Client: Which surface of the target, ORF070, does this binder cover?

The target sequence is: MTTSVADKPYLKIKSLIALKGTNQKEVAKAIGMSRSLLSIKINRINGRDFTTSEAKKLADHLNVKVDDFF

The starting minibinder, 88 residues long, is: SNLSDDQKVVVLDALLNIIEKAADKGDEKIIKAVLNIIAEHFTLVDVKRVVQLEPKVGKKIKRVFKKLPPDKEIQEHKAVILSAAFPQ

Here is the predicted structure of the unmutated complex.
């Protein structure tokens, strides 16, 4: 099988969560994702990532644009 | 998804063709259905990599997305996909 390419953690998402005065537990609850899965995706563990649907929910909750995740 | 990057290029290209035909016919229901398929099955990285691997798909996204109607749900999908395809 083809090898997957690992990507860097979403450091900007971590910063946005802190800036907005919230935390990963509250964000996970708000977007309907488990806290552990959110952490896995924010940290890109094993190349895990947000679907574009999940990214929209996250951006809407944080009141930012998906562009701001990069 | 278990698809290779090359397979994701083929699939995204095919879905864009369907969206373009639906947009030409004004069929918003089909446009929404296909955009939801993209939204549930493609990650941010998938979209970015597809455009990096095949710039012609990036040009197609720009062309097709100019045809999309002002529907709120459609425009929200458009914004997220453009963000992933062409990060600022």
């Amino acid at each position: 099988m083809t090898t997957s390419v690992a990507d860097k953690p979403y450091l900007k998402i971590k910063s946005l969560i802190a800036l907005k005065g919230t935390n990963q537990k509250e964000v996970a609850k708000a977007i309907g994702m488990s806290r552990s899965l959110l952490s896995i995706k924010i940290n890109r563990i094993n190349g895990r990532d947000f679907t574009t649907s999940e990214a929209k929910k996250l951006a809407d909750h944080l009141n930012v644009k998906v562009d701001d995740f990069f | 998804s278990n698809l290779s990057d090359d397979q994701k290029v083929v699939v995204l290209d095919a879905l864009l063709n369907i969206i373009e035909k639906a947009a030409d016919k004004g069929d918003e229901k089909i446009i929404k259905a296909v955009l939801n398929i993209i939204a549930e099955h493609f990650t941010l990285v998938d979209v970015k990599r597809v455009v990096q691997l095949e710039p012609k798909v990036g040009k197609k996204i720009k062309r097709v997305f100019k045809k999309l109607p002002p529907d709120k749900e459609i425009q929200e999908h458009k914004a997220v996909i453009l963000s992933a395809a062409f990060p600022q």

Consultant: It covers a patch of loop and helix running from target Asp49 to Lys56, together with target Val66, Asp67 and Phe70. Every structure and binding outcome here is a computed prediction, not an experimental measurement.

Client: Binder Ser83, in helix 5, rests against target Val66 and Asp67 and hydrogen-bonds to Asp67. Is S83Q likely to reinforce the interaction?

Consultant: No, it is predicted to undermine it severely. The mutant cannot be placed reliably on the target, so there are no new contacts to describe. Glutamine may be too long to reproduce serine's close hydrogen bond. The starting design remains the current lead.

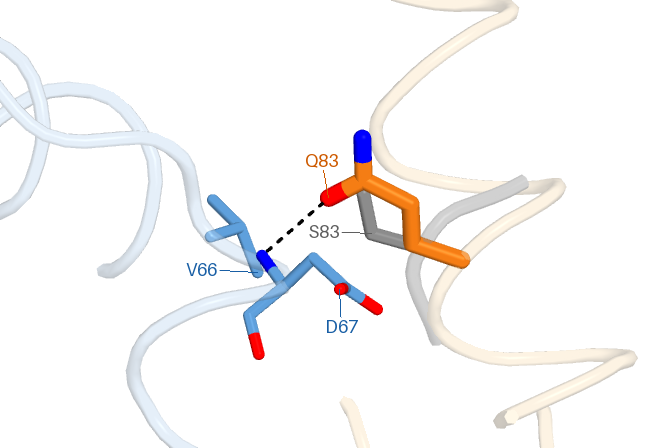
S83Q beside target Val66 and Asp67, with the old side chain in gray, the new one in orange and target residues in blue. Only one of the repeated predictions is pictured each time, with dashes for its possible hydrogen bonds; the text goes by what most predictions agree on, which may be fewer bonds.

Client: Binder Leu44, in helix 3, hydrogen-bonds through its backbone to target Asp49 and Phe50 and nestles against Thr52, Ala55 and Phe70. How does L44I alter recognition?

Consultant: Predicted recognition worsens greatly, and no dependable binding arrangement emerges. Isoleucine is just as hydrophobic but branches closer to the backbone, which suggests that shape matters here.

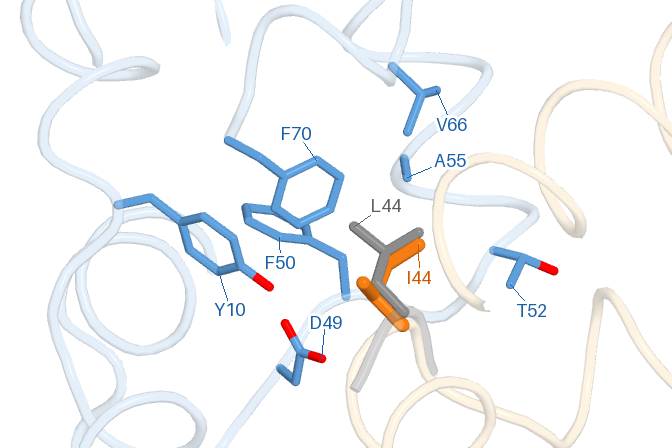
L44I among target residues including Phe50, Thr52, Ala55 and Phe70.

Client: Binder Ala39, in helix 2, lies against target Ser53 and makes backbone hydrogen bonds to Thr52 and Ser53. Does A39G lose or gain affinity?

Consultant: It gains a great deal of predicted affinity and becomes the current lead. Gly39 keeps the bond to the Ser53 backbone, and its own backbone now also bonds to target Thr51 and the Ser53 side chain, leaving Thr52. Removing the methyl group probably lets the helix settle closer.

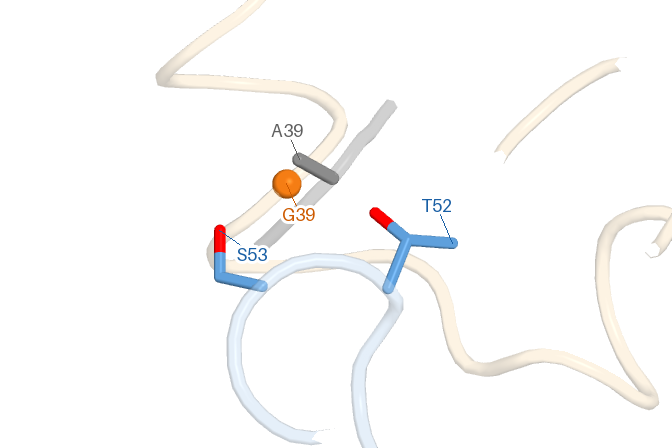
A39G next to target Thr52 and Ser53.

Client: Say what G39L does to the interaction, given that glycine's bonds to target Thr51 and Ser53.

Consultant: It loosens the modelled interaction sharply, so glycine stays. Leu39 presses on target Thr52 and Ser53 and bonds to their backbones. Binder Phe42, His77 and Pro87 pick up contacts, but binder Leu44 loses its contact with Thr52. Since glycine beats both alanine and leucine, bulk here probably shifts how the binder sits.

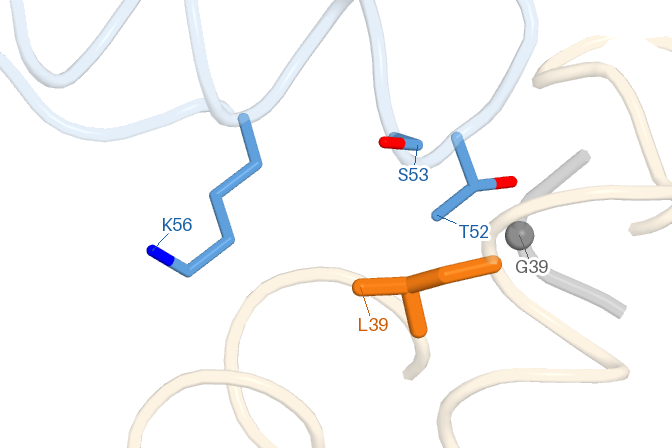
G39L with target Thr52, Ser53 and Lys56.

Client: Binder Glu76, in helix 5, lies against target Lys56 and forms a salt bridge with it. Is E76D likely to reinforce the interaction?

Consultant: Yes, it is predicted to, and E76D joins A39G in the current lead. Asp76 keeps both the contact and the salt bridge, so the contacts alone don't explain the gain. A shorter side chain may hold the charge in place with less flexibility to give up.

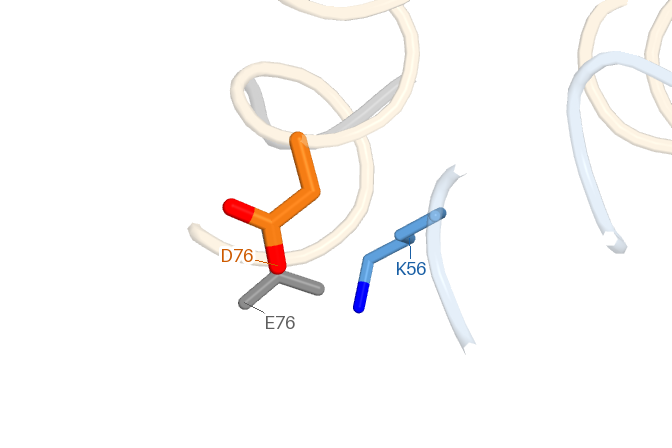
E76D facing target Lys56.

Client: Binder Leu44 now sits against target Thr52 and Ala55, its backbone still bonded to Asp49 and Phe50. How does L44E alter recognition?

Consultant: Recognition is predicted to be far worse, with the binder's placement left uncertain. Burying a carboxylate in a largely nonpolar spot is probably costly, and nearby target Asp49 may repel it.

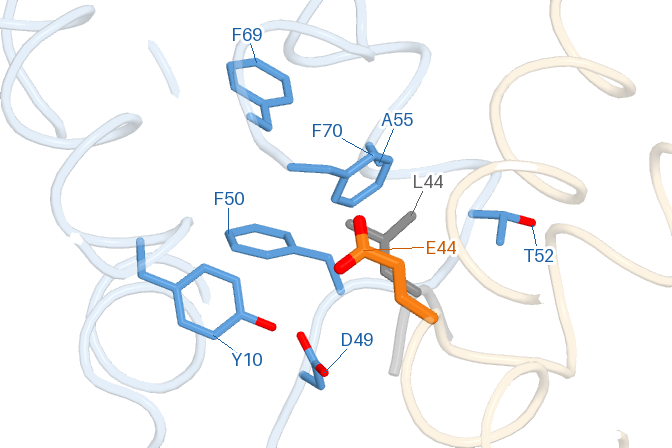
L44E among target residues including Asp49, Phe50, Thr52 and Ala55.

Client: In the current lead, binder Ser83 still touches target Val66 and Asp67 and hydrogen-bonds to the latter. Does S83Q lose or gain affinity in this background?

Consultant: It loses heavily in predicted affinity. This time Gln83 can be seen against both residues, but without the hydrogen bond. That supports the idea that serine's short reach suits target Asp67.

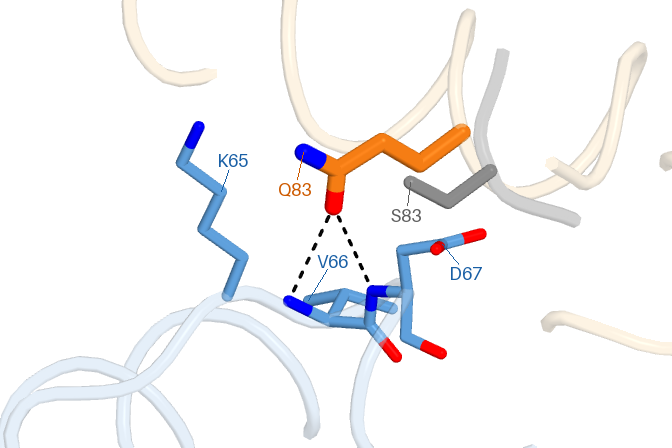
S83Q near target Lys65, Val66 and Asp67.

Client: Binder Thr43, in the loop before helix 3, lies along target Asp49, Phe50 and Thr51. Say what T43Y does to the interaction.

Consultant: It is expected to loosen it greatly. Tyr43 touches the same residues, and binder Ser83 gains a hydrogen bond to the backbone of target Asp67, but binder Asp76 loses its salt bridge to Lys56. The large ring may tilt the binder enough to disturb that pairing.

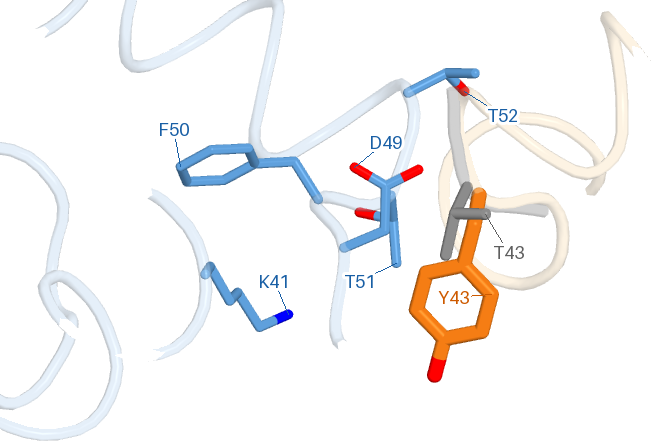
T43Y with target Lys41 and Asp49 through Thr52.

Client: Binder His77, in helix 5, only grazes target Ser53. Is H77Y likely to reinforce the interaction?

Consultant: No, the prediction is that it undermines it. Tyr77 reaches target Thr52 and Lys56, and binder Phe42 gains a backbone hydrogen bond to Thr52. However, binder Gly39 loses a bond to Ser53, and the Asp76 salt bridge goes. The added packing seems to displace more valuable polar contacts.

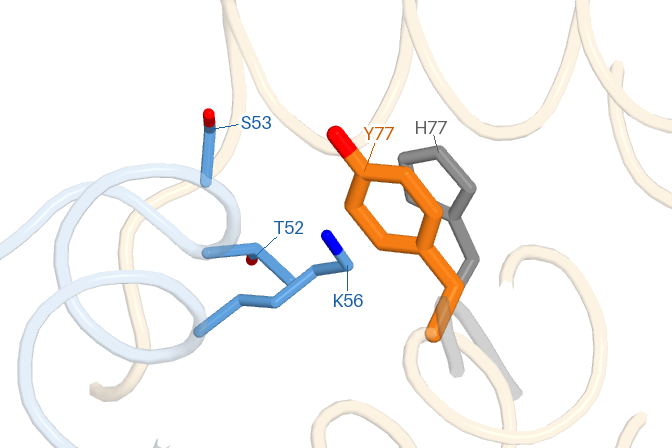
H77Y beside target Thr52, Ser53 and Lys56.

Client: How does L44R alter recognition, replacing the binder leucine that rests on target Thr52 and Ala55?

Consultant: Computed recognition worsens drastically, and the mutant finds no convincing position. With both charges and even isoleucine faring badly, this site appears to need leucine's shape as well as its nonpolar character.

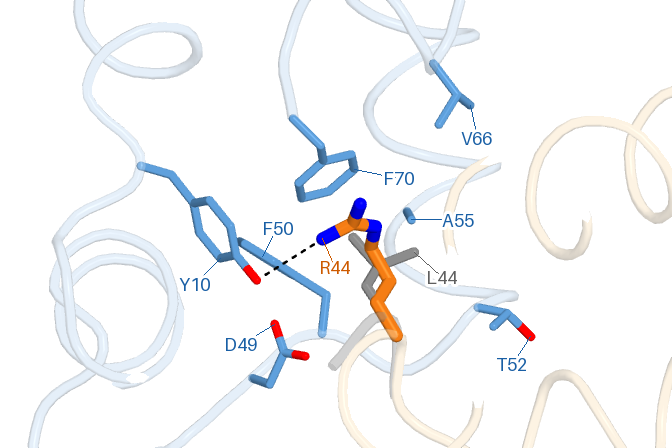
L44R among target residues including Tyr10, Phe50, Thr52 and Ala55.

Client: Binder Arg49, in helix 3, has no consistent contact with the target. Does R49S lose or gain affinity?

Consultant: Neither gain nor loss is predicted, and the current lead keeps arginine. Ser49 makes no lasting contact either, so the position probably contributes little to the interface.

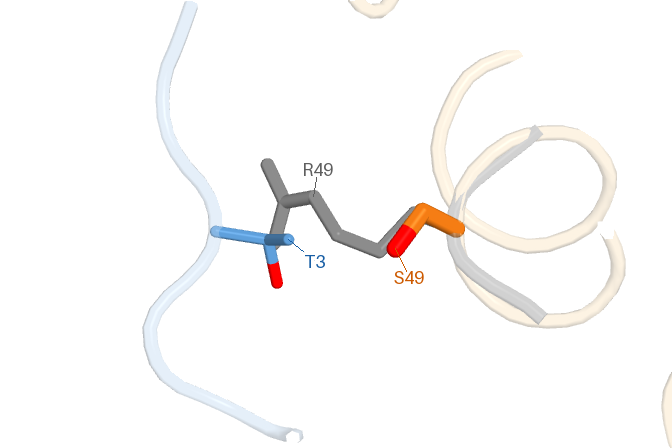
Binder mutation R49S with target Thr3.

Client: Say what D76I does to the interaction, where binder Asp76 forms the salt bridge with target Lys56.

Consultant: It loosens the predicted interaction severely. Ile76 still leans on the lysine but cannot pair with its charge. Glutamate and aspartate both can, so the negative charge looks like the main contribution here.

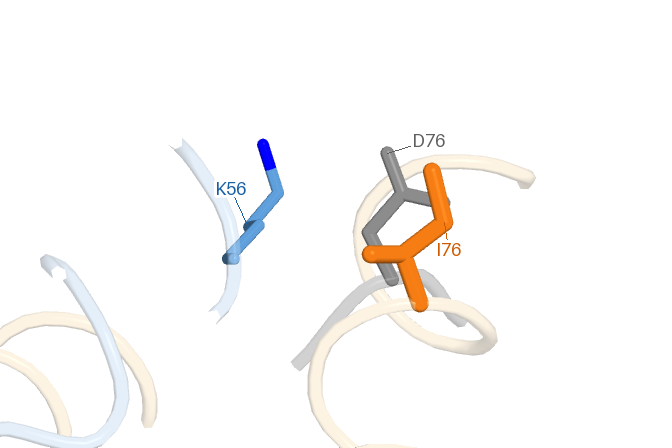
D76I next to target Lys56.

Client: Binder Ile38, in helix 2, just brushes target Thr52. Is I38R likely to reinforce the interaction?

Consultant: No, it is expected to undermine it badly. Arg38 has the same faint contact, so the interface offers no clear explanation. Isoleucine may support the binder's own fold in a way that arginine cannot.

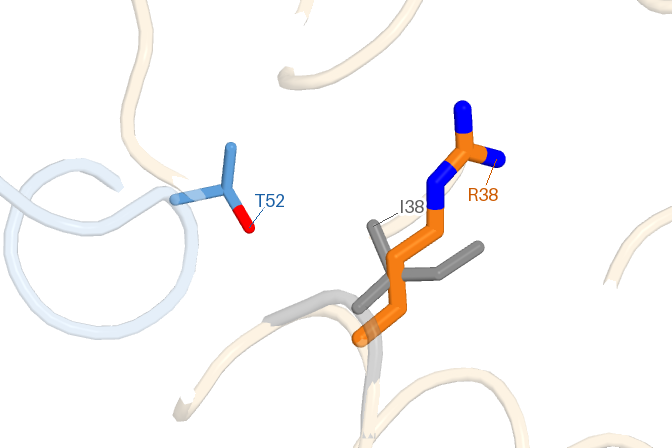
I38R near target Thr52.

Client: How does T43R alter recognition, at the binder threonine lying along target Asp49, Phe50 and Thr51?

Consultant: Modelled recognition becomes far worse. Arg43 keeps those neighbours, but binder Leu44 loses its backbone hydrogen bond to Asp49. Although arginine could in principle pair with that aspartate, no salt bridge appears. As with tyrosine, the side chain is probably too large.

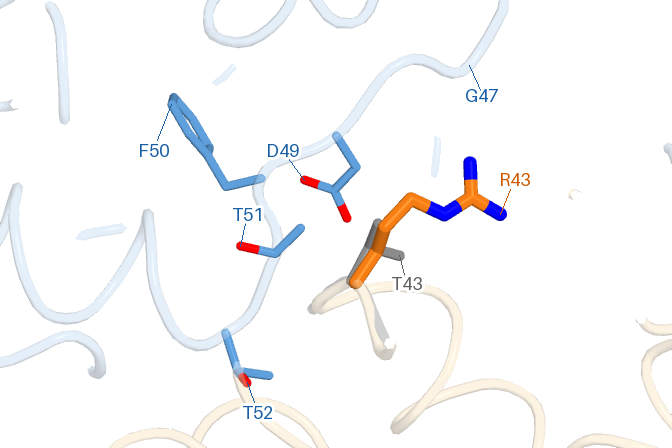
T43R with target Gly47 and Asp49 through Thr52.

Client: Binder Phe86, in the loop after helix 5, makes no sustained target contact. Does F86L lose or gain affinity?

Consultant: It loses predicted affinity. Leu86 also lacks a stable contact, while binder Lys48 comes to rest on target Phe70. These contacts don't account for the loss; perhaps the aromatic ring helps organise the binder's tail.

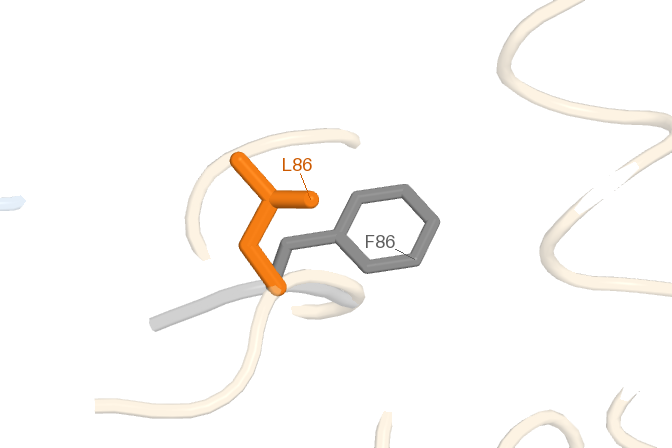
F86L, with no target residue close enough to be drawn.

Client: Binder Glu40, in helix 2, only skims target Thr51 and Ser53 in the current lead. Say what E40R does to the interaction.

Consultant: Nothing notable; the predicted interaction holds, and glutamate stays. Arg40 skims the same residues. Tolerance of a reversed charge suggests that this side chain mostly faces solvent.

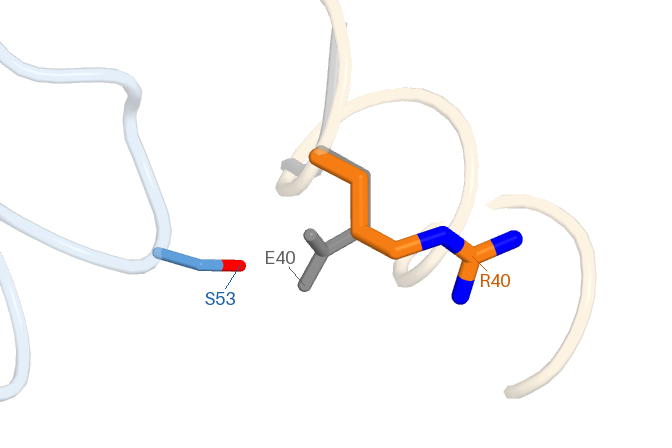
E40R beside target Ser53.

Client: Gln88, at the binder's C-terminus, has no regular partner on the target. Is Q88H likely to reinforce the interaction?

Consultant: No, it is predicted to leave it as is, and the mutation is not carried forward. His88 makes only glancing contact with target Asp67, probably too little to matter at a chain end.

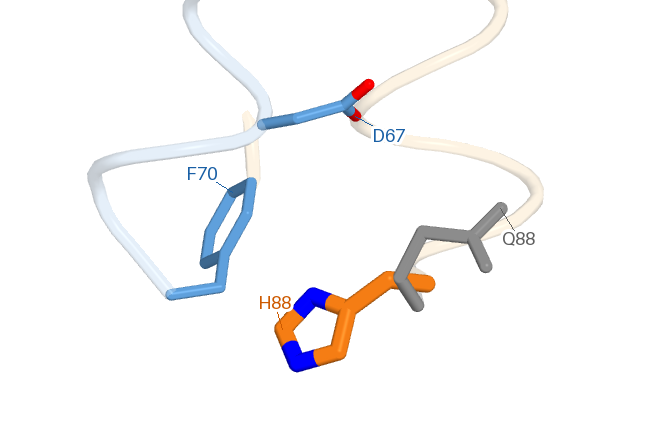
Q88H with target Asp67 and Phe70.

Client: Binder Phe42, in the loop after helix 2, bonds backbone to backbone with target Thr52. How does F42R alter recognition?

Consultant: Predicted recognition worsens greatly, with no trustworthy arrangement of the complex. Arginine could make the same backbone bond, so the phenyl ring may be needed to anchor this loop within the binder.

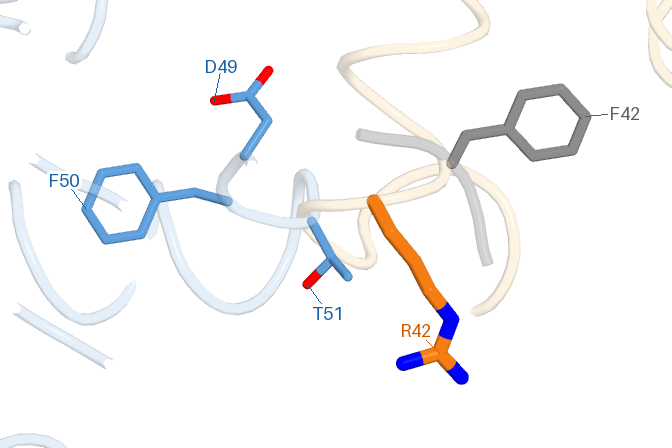
F42R laid onto the current lead's pose, with target Asp49, Phe50 and Thr51.

Client: Binder Val45, in helix 3, sits against target Asp49 and bonds to it through the backbone. Does V45S lose or gain affinity?

Consultant: It gains predicted affinity and becomes the current lead. Ser45 keeps the backbone bond and adds a side-chain hydrogen bond to Asp49, although binder Leu44 loses its own bond to that residue. A hydroxyl probably suits the carboxylate better than valine's methyl groups do.

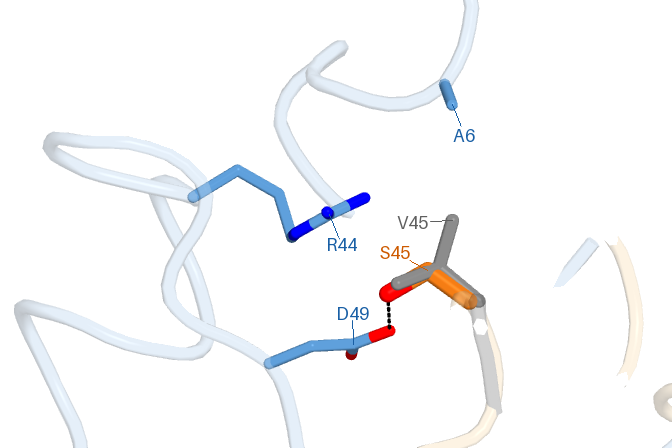
V45S with target Ala6, Arg44 and Asp49.

Client: Which design is best overall?

Consultant: The A39G+E76D+V45S mutant, which is predicted to bind far better than the starting design and has a confidently modelled interface.

Its sequence is: SNLSDDQKVVVLDALLNIIEKAADKGDEKIIKAVLNIIGEHFTLSDVKRVVQLEPKVGKKIKRVFKKLPPDKEIQDHKAVILSAAFPQ

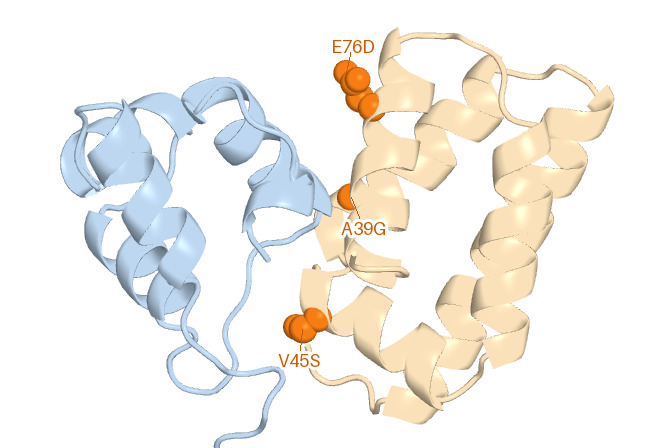
The whole final complex, with the target in pale blue, the binder in pale orange and the side chains that differ from the start as orange spheres.

Client: What does this target want from a binder?

Consultant: The predictions favor a close backbone fit along target Asp49 to Ser53. On the binder, that means glycine at 39, phenylalanine at 42, a compact threonine at 43, leucine at 44 against target Thr52 and Ala55, and a serine hydroxyl at 45 for target Asp49.

On helix 5, they favor a short acidic side chain at 76 for target Lys56 and a small hydrogen-bonding one at 83 for target Asp67. Binder Val80 supplies nonpolar contact with target Thr52, Lys56 and Val66, though no mutant tests it.

They disfavor bulk at binder positions 39, 43, 77 and 83, a charge or altered branching at 44, and loss of the charge at 76. They also favor keeping Ile38 and Phe86, despite their having little or no target contact, whereas positions 40, 49 and 88 tolerate the mutations tried. Extra packing tends not to pay when it costs an existing hydrogen bond or the salt bridge.